# Side-chain edits in a minibinder against a TetR-type protein

The target is an HTH tetR-type domain-containing protein from Actinomycetes.

Target sequence: MPAPLTAEQKADDRELLLAAAESLIYASGVQAVGMDRIREASGLSLKRIYSMFRTKEDIVVAVLRQRDTRWRADLAAFVARFDDPTQRILAVFDWLRNWFAGNGFRGCAWINIHGELGASAPAVLAEVRAHKAAFRAQITALTESERPEVADAIYLLAEGAIVTAGINGTPEIADVARRAAERLLRTGK

Starting binder sequence: SKEESIRRLRELAEKAKKKAKEAPSPSDRKRYKRAERVFRRAEKFLEKGKIKNPPEQIDILARRYGL

Predicted complex (target, then binder):
């Protein structure tokens, strides 16, 4: 008789499932991607998929949580390479520029999903809001020892760069946002 | 292609294995060992024709583990 799947094998299947779902959702949006497309892309049976997630909405939430964790960790690791607090804040925009210029960049997944779903799928929209709140908190923490009063303006510059790069395909908009952030940090009492 | 995706998954699995051996903490080691298993399982699925395994899925998996 074949051995039952270990806890590790079940967790590994979950990772494959979520990668397949993330790829489809980012390319096509949430509404265009059904469970059968996720099955086909993941190589897992529907029985196995439903044993992990009861609904497509649950899969989307899990995808967004994993993406958020990696996204924010990558940003944090990048800015931590600089010792100077002002340079750490400005490095946010350097990291954003790299992200915008990356192969396959098609905008912010959270902004795109928010625009697609409107008021529907409350658990997904809550996850979008949680991501943006966590990103705002990262910016606030970076500005705490410098000019905390400009934290929200810097956050708005970052989000403006993100939405603009996603719509126009212009990574260099991050340089514009960076220069504005630098002026705020220098002068913006 | 399928062949290119298999080669890439094998390279990522070997990179994850190396990173696990060099990991600075037990939690990093555990994470990279999982990455290795996930890449090798994706490779097996691709070889068996269970998935097409487009390059975007491989990119997502690699990014999740910092690879």
């Amino acid at each position: 008789m074949p051995a039952p799947l270990t806890a590790e094998q079940k967790a590994d299947d979950r990772e494959l499932l979520l990668a397949a779902a993330e790829s489809l959702i980012y390319a096509s949006g949430v509404q265009a991607v059904g469970m059968d497309r996720i099955r086909e892309a993941s190589g897992l049976s529907l029985k196995r998929i439903y044993s992990m997630f009861r609904t497509k909405e649950d899969i989307v939430v899990a995808v967004l949580r994993q993406r958020d964790t990696r996204w924010r960790a990558d940003l944090a690791a990048f800015v931590a390479r600089f010792d100077d607090p002002t340079q750490r804040i400005l490095a946010v925009f350097d990291w954003l520029r790299n992200w915008f210029a990356g192969n396959g960049f098609r905008g912010c997944a959270w902004i795109n999903i928010h625009g697609e779903l409107g008021a529907s799928a409350p658990a997904v929209l809550a996850e979008v809001r949680a991501h943006k709140a966590a990103f705002r908190a990262q910016i606030t923490a970076l500005t705490e020892s410098e000019r905390p009063e400009v934290a929200d303006a810097i956050y708005l510059l970052a989000e403006g760069a993100i939405v603009t790069a996603g719509i126009n395909g212009t990574p260099e908009i991050a340089d514009v946002a960076r220069r504005a952030a630098e002026r705020l940090l220098r002068t913006g009492k | 292609s399928k062949e290119e995706s298999i080669r890439r998954l094998r390279e990522l699995a070997e990179k994850a294995k190396k990173k696990a051996k060099e990991a600075p903490s037990p939690s990093d080691r555990k994470r990279y060992k999982r990455a290795e298993r996930v890449f090798r399982r994706a490779e097996k699925f691709l070889e068996k024709g269970k998935i097409k395994n487009p390059p975007e899925q491989i990119d997502i998996l690699a990014r999740r583990y910092g690879l």

Every structure and every effect on binding described here comes from computational prediction, not from laboratory measurement.

## 1. V38S+I60L

Calculations indicate that V38S+I60L strongly disfavors complex formation, so the starting design remains the running best. Val38, in the binder's second helix, rests against target Asp12, Glu15 and Leu16, whereas the small, polar serine only grazes Asp12. In the third helix, Leu60 keeps isoleucine's contacts with target Ala19, Glu22 and Ser23. Lost packing at position 38 is the likelier cause, although neither edit is tested alone.

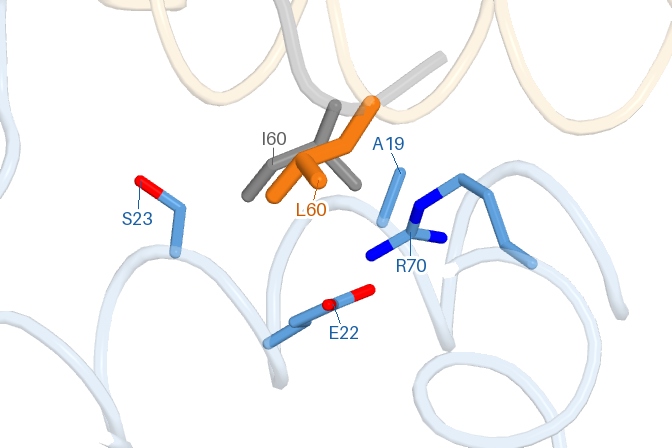
I60L beside target Ala19, Glu22, Ser23 and Arg70, with the old side chain gray, the new one orange and target residues blue. The close-ups each come from a single predicted structure, whose polar contacts are dashed; the description keeps to bonds found in a majority of the models.

## 2. R64Q

The R64Q mutant's predicted affinity increases, and it becomes the running best. Arg64, in the binder's third helix, forms salt bridges with target Glu15 and Glu22 and hydrogen bonds to the target backbone. Glutamine gives these up, stays against target Gln66 and hydrogen-bonds to target Arg70. The contacts alone do not explain the gain, but a neutral amide may suit the neighborhood of Arg70 better than another positive charge.

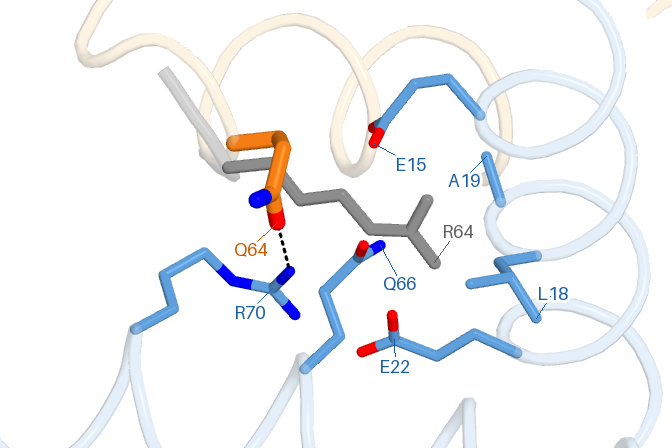
R64Q among target Glu15, Leu18, Ala19, Glu22, Gln66 and Arg70.

## 3. P54M+Q57I

For P54M+Q57I, the computed binding verdict is favorable, and both edits join R64Q in the running best. The binder's loop residue Pro54 has no steady partner, but methionine reaches target Leu24. In the third helix, Ile57 trades glutamine's hydrogen bond to the backbone of target Ala41 for contact with Ala19, while still touching Ala20. Both plausibly bury more nonpolar surface, though their contributions cannot be separated.

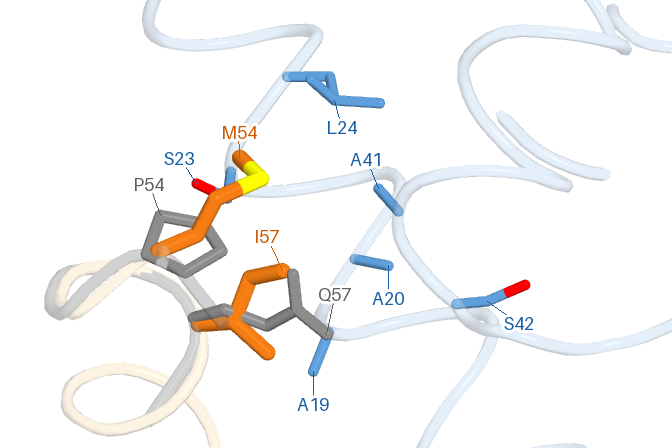
P54M+Q57I with target Ala19, Ala20, Leu24 and Ala41.

## 4. R34K+Y65F

R34K+Y65F receives a predicted verdict of neutral, leaving the running best unchanged. In the binder's second helix, Arg34 pairs with target Asp12, while lysine pairs with Glu15. In the third helix, Phe65 lacks tyrosine's hydrogen bond to that same glutamate but still lies against it. One salt bridge may be standing in for the other.

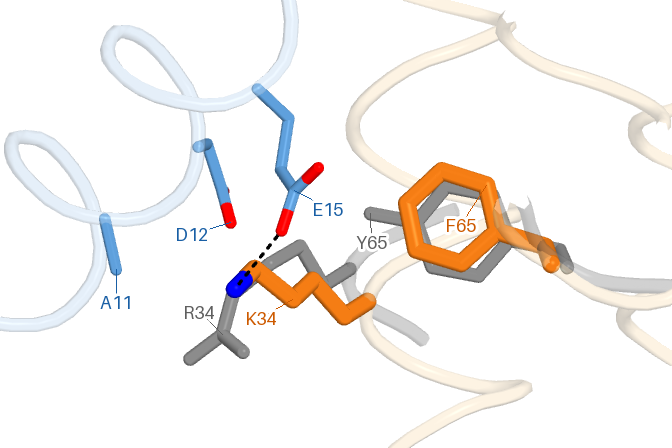
R34K+Y65F with target Ala11, Asp12 and Glu15.

## 5. G66S

Calculations indicate that G66S is neutral toward complex formation, and it is not carried forward. Neither glycine nor serine at this binder loop position makes lasting contact with the target, which probably explains the indifference.

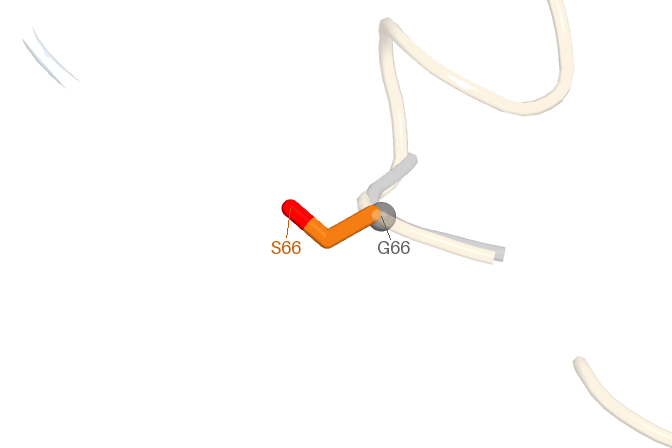
G66S, with no target residue near enough to be drawn.

## 6. R34K+N53M

The R34K+N53M mutant's predicted affinity falls far below that of the running best. Binder Lys34 again moves its salt bridge from target Asp12 to Glu15, and binder Tyr65 loses its hydrogen bond to Glu15. Loop position 53 has no steady target contact before or after. Because R34K is tolerated alongside Y65F, suspicion falls on N53M, though the contacts give no clear mechanism.

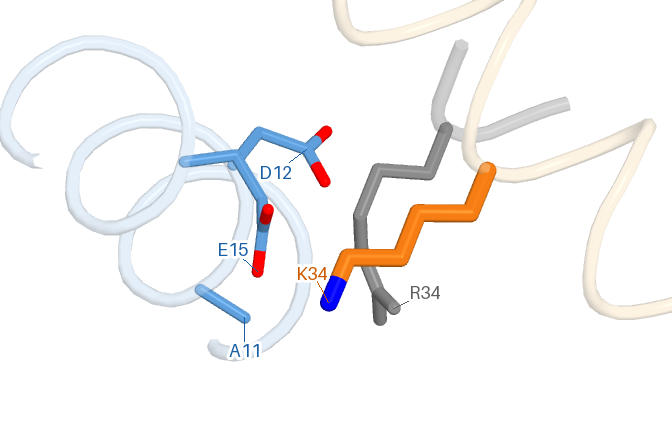
R34K with target Ala11, Asp12 and Glu15.

## 7. N53M+R63S

For N53M+R63S, the modelled binding verdict is strongly unfavorable, and the pair is set aside. Arg63, in the binder's third helix, sits near the like-charged target Arg70, and serine replaces that encounter with a seemingly helpful hydrogen bond. Binder Met53 again finds no partner. Its presence in both this loss and the previous one suggests that asparagine helps shape the loop.

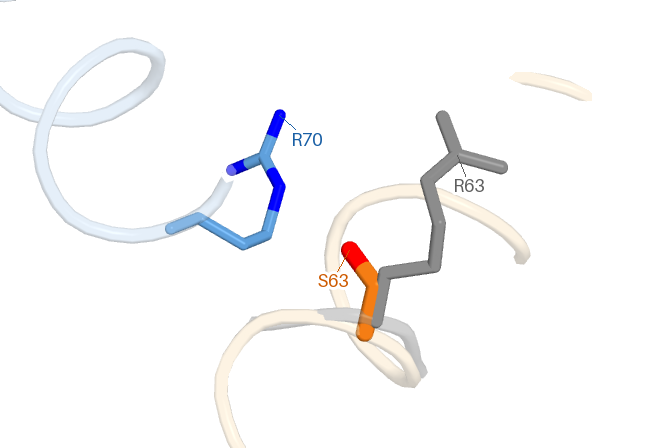
R63S beside target Arg70.

## 8. Q64I+Y65W

Q64I+Y65W comes out as a large predicted loss, so the running best stands. The new binder side chains still touch target Gln66 and Glu15, respectively, but the hydrogen bonds to target Arg70 and Glu15 disappear. Since mutant 4 tolerates losing the latter bond, the missing amide at position 64 or the bulk of tryptophan is the more plausible cause.

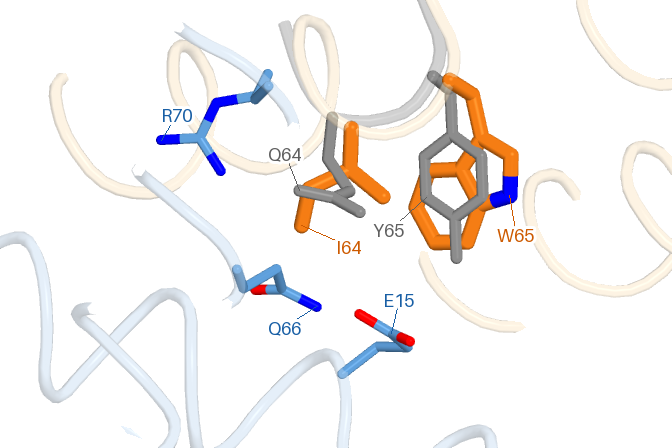
Q64I+Y65W with target Glu15, Gln66 and Arg70.

## 9. Y65F

Calculations indicate that Y65F alone leaves complex formation about the same, and tyrosine is retained. The binder's ring still lies against target Glu15 without the hydroxyl. The hydrogen bond appears dispensable, perhaps because water can satisfy the carboxylate equally well.

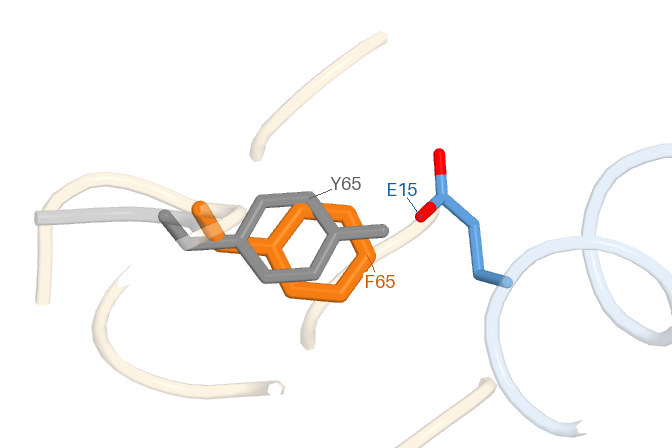
Y65F beside target Glu15.

## 10. R34L+R41V

The R34L+R41V mutant's expected affinity decreases sharply, and neither edit is kept. Arg34 and Arg41 link the binder's second helix to target Asp12 and Asp13 through salt bridges, which leucine and valine cannot form. The prediction yields no reliable placement for this mutant, so its contacts are unknown. Charge pairing probably helps to position the helix, but the share of each arginine is unresolved.

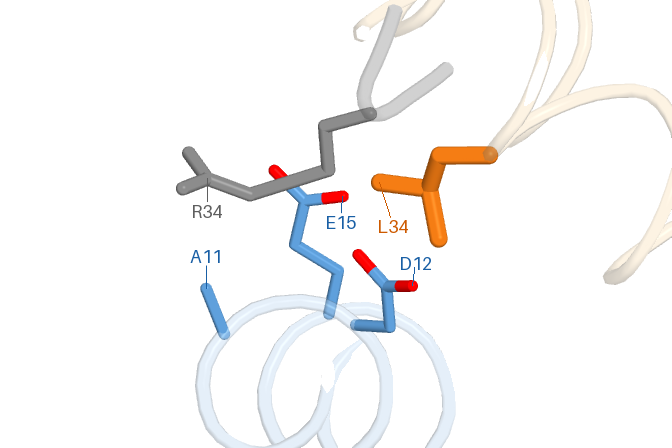
R34L with target Ala11, Asp12 and Glu15.

## 11. V38R

For V38R, the predicted binding verdict is strongly unfavorable, and valine stays. In the running best, binder Val38 simply rests on target Asp12. Arginine adds salt bridges to target Asp12 and Glu15, but binder Arg37 and Arg41 lose theirs to Asp12 and Asp13. The long newcomer seems to displace its neighbors from the acidic patch. Together with the serine in mutant 1, this suggests a site suited to a compact nonpolar residue.

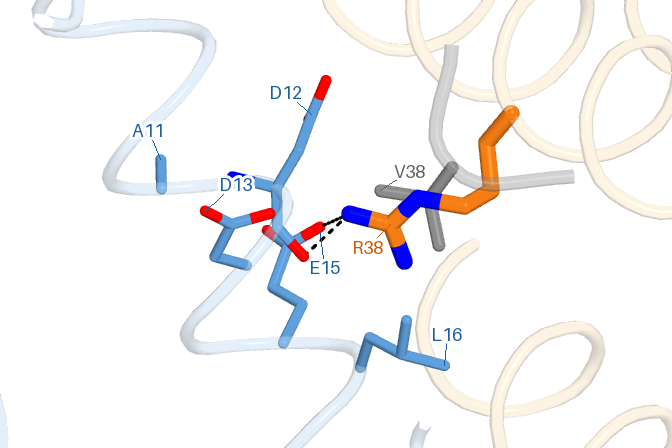
V38R among target Ala11, Asp12, Asp13, Glu15 and Leu16.

## 12. K50G+R63Q

K50G+R63Q registers a large computed loss and is not adopted. The binder's loop residue Lys50 lies against target Gly43, whereas glycine only brushes Glu40. Binder Gln63 touches and hydrogen-bonds to target Arg70, which looks harmless. Glycine may make the loop too flexible, although the paired edits leave this uncertain.

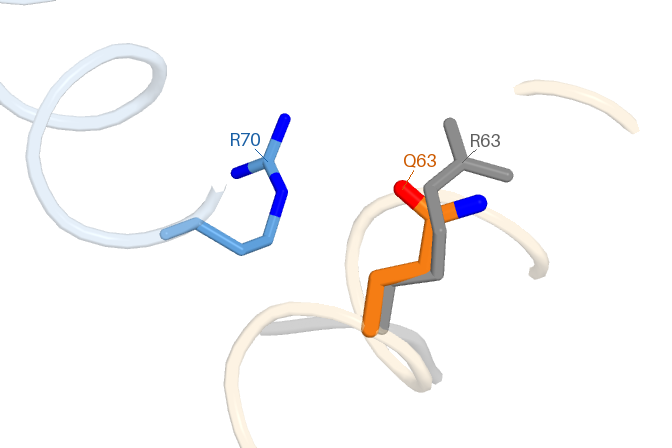
R63Q beside target Arg70.

## 13. I51K+L61Y

Calculations indicate that I51K+L61Y strongly disfavors complex formation, and the running best is unchanged. In the binder's loop, Ile51 only skims the target, while lysine lies against target Ala41 and Ser42 and hydrogen-bonds to the Ala41 backbone. In the third helix, Tyr61 keeps leucine's contact with target Ala19. Elsewhere, binder Phe45 loses target Leu16, which binder Val38 and Arg41 now touch. The added charge or the larger ring may disturb how the helices sit, despite the new contacts.

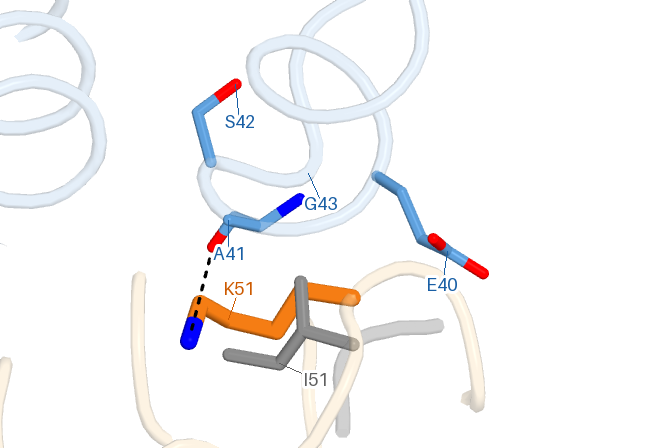
I51K with target Glu40, Ala41, Ser42 and Gly43.

## 14. R63S

The R63S mutant's predicted affinity is maintained, and the running best keeps arginine. Binder Ser63 exchanges a like-charge approach to target Arg70 for a hydrogen bond, without evident benefit. Mutant 7 differs from this one only by N53M, so its large loss points to that loop edit, even though position 53 has no steady contact with the target.

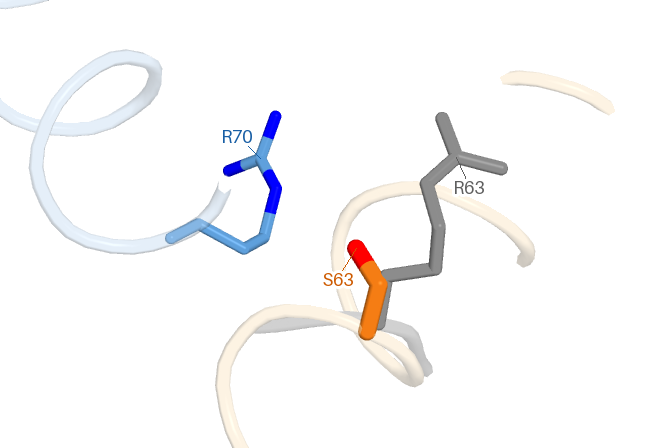
R63S with target Arg70.

## 15. R41Y

For R41Y, the computed binding verdict is strongly unfavorable, and the edit is dropped. Binder Tyr41 lies against target Asp12, Asp13 and Leu16 and hydrogen-bonds to Asp13. However, arginine's salt bridge to Asp13 is gone, as is the one between binder Arg34 and target Asp12. Extra packing apparently cannot replace charge pairing here, even though the edit removes a positive charge near target Arg48.

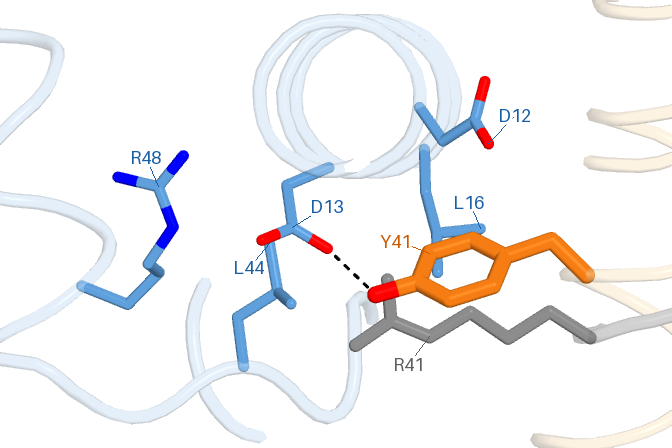
R41Y among target Asp12, Asp13, Leu16, Leu44 and Arg48.

## The resulting design

The overall best is P54M+Q57I+R64Q, which is predicted to bind far better than the starting design and has a confidently modelled interface.

Final binder sequence: SKEESIRRLRELAEKAKKKAKEAPSPSDRKRYKRAERVFRRAEKFLEKGKIKNMPEIIDILARQYGL

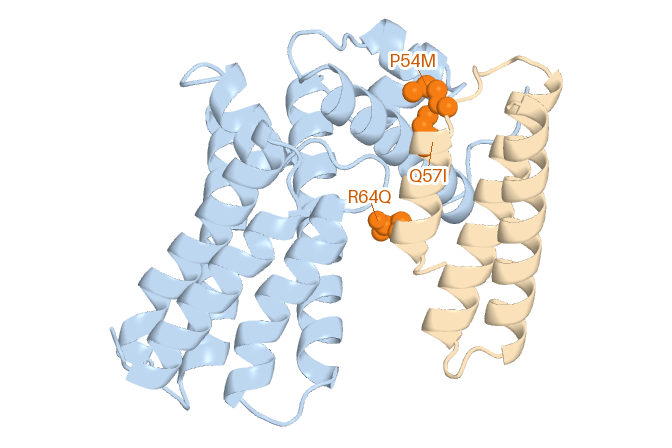
The whole final complex, with the target pale blue, the binder pale orange and the side chains that differ from the start as orange spheres.

## What this target wants from a binder

The predictions favor positive charge on the binder's second helix, where Arg34, Arg37 and Arg41 meet target Asp12 and Asp13, with a compact valine at position 38. They also favor nonpolar side chains over target Leu16, Ala19, Ala20 and Leu24, supplied by binder Phe45, Met54, Ile57, Ile60 and Leu61. Beside target Arg70, binder position 64 does best with a neutral, hydrogen-bonding glutamine. Its neighbors are more permissive: position 63 accepts serine, 65 phenylalanine and 66 serine.

The predictions argue against stripping charge from the second helix, crowding it with another arginine at position 38, or replacing the binder's Asn53 with methionine. V38S, K50G, I51K, L61Y, Q64I and Y65W are also suspect, though each appears only in a pair. Additional contacts are not by themselves a sign of better predicted binding, especially when they come at the expense of the salt bridges to target Asp12 and Asp13.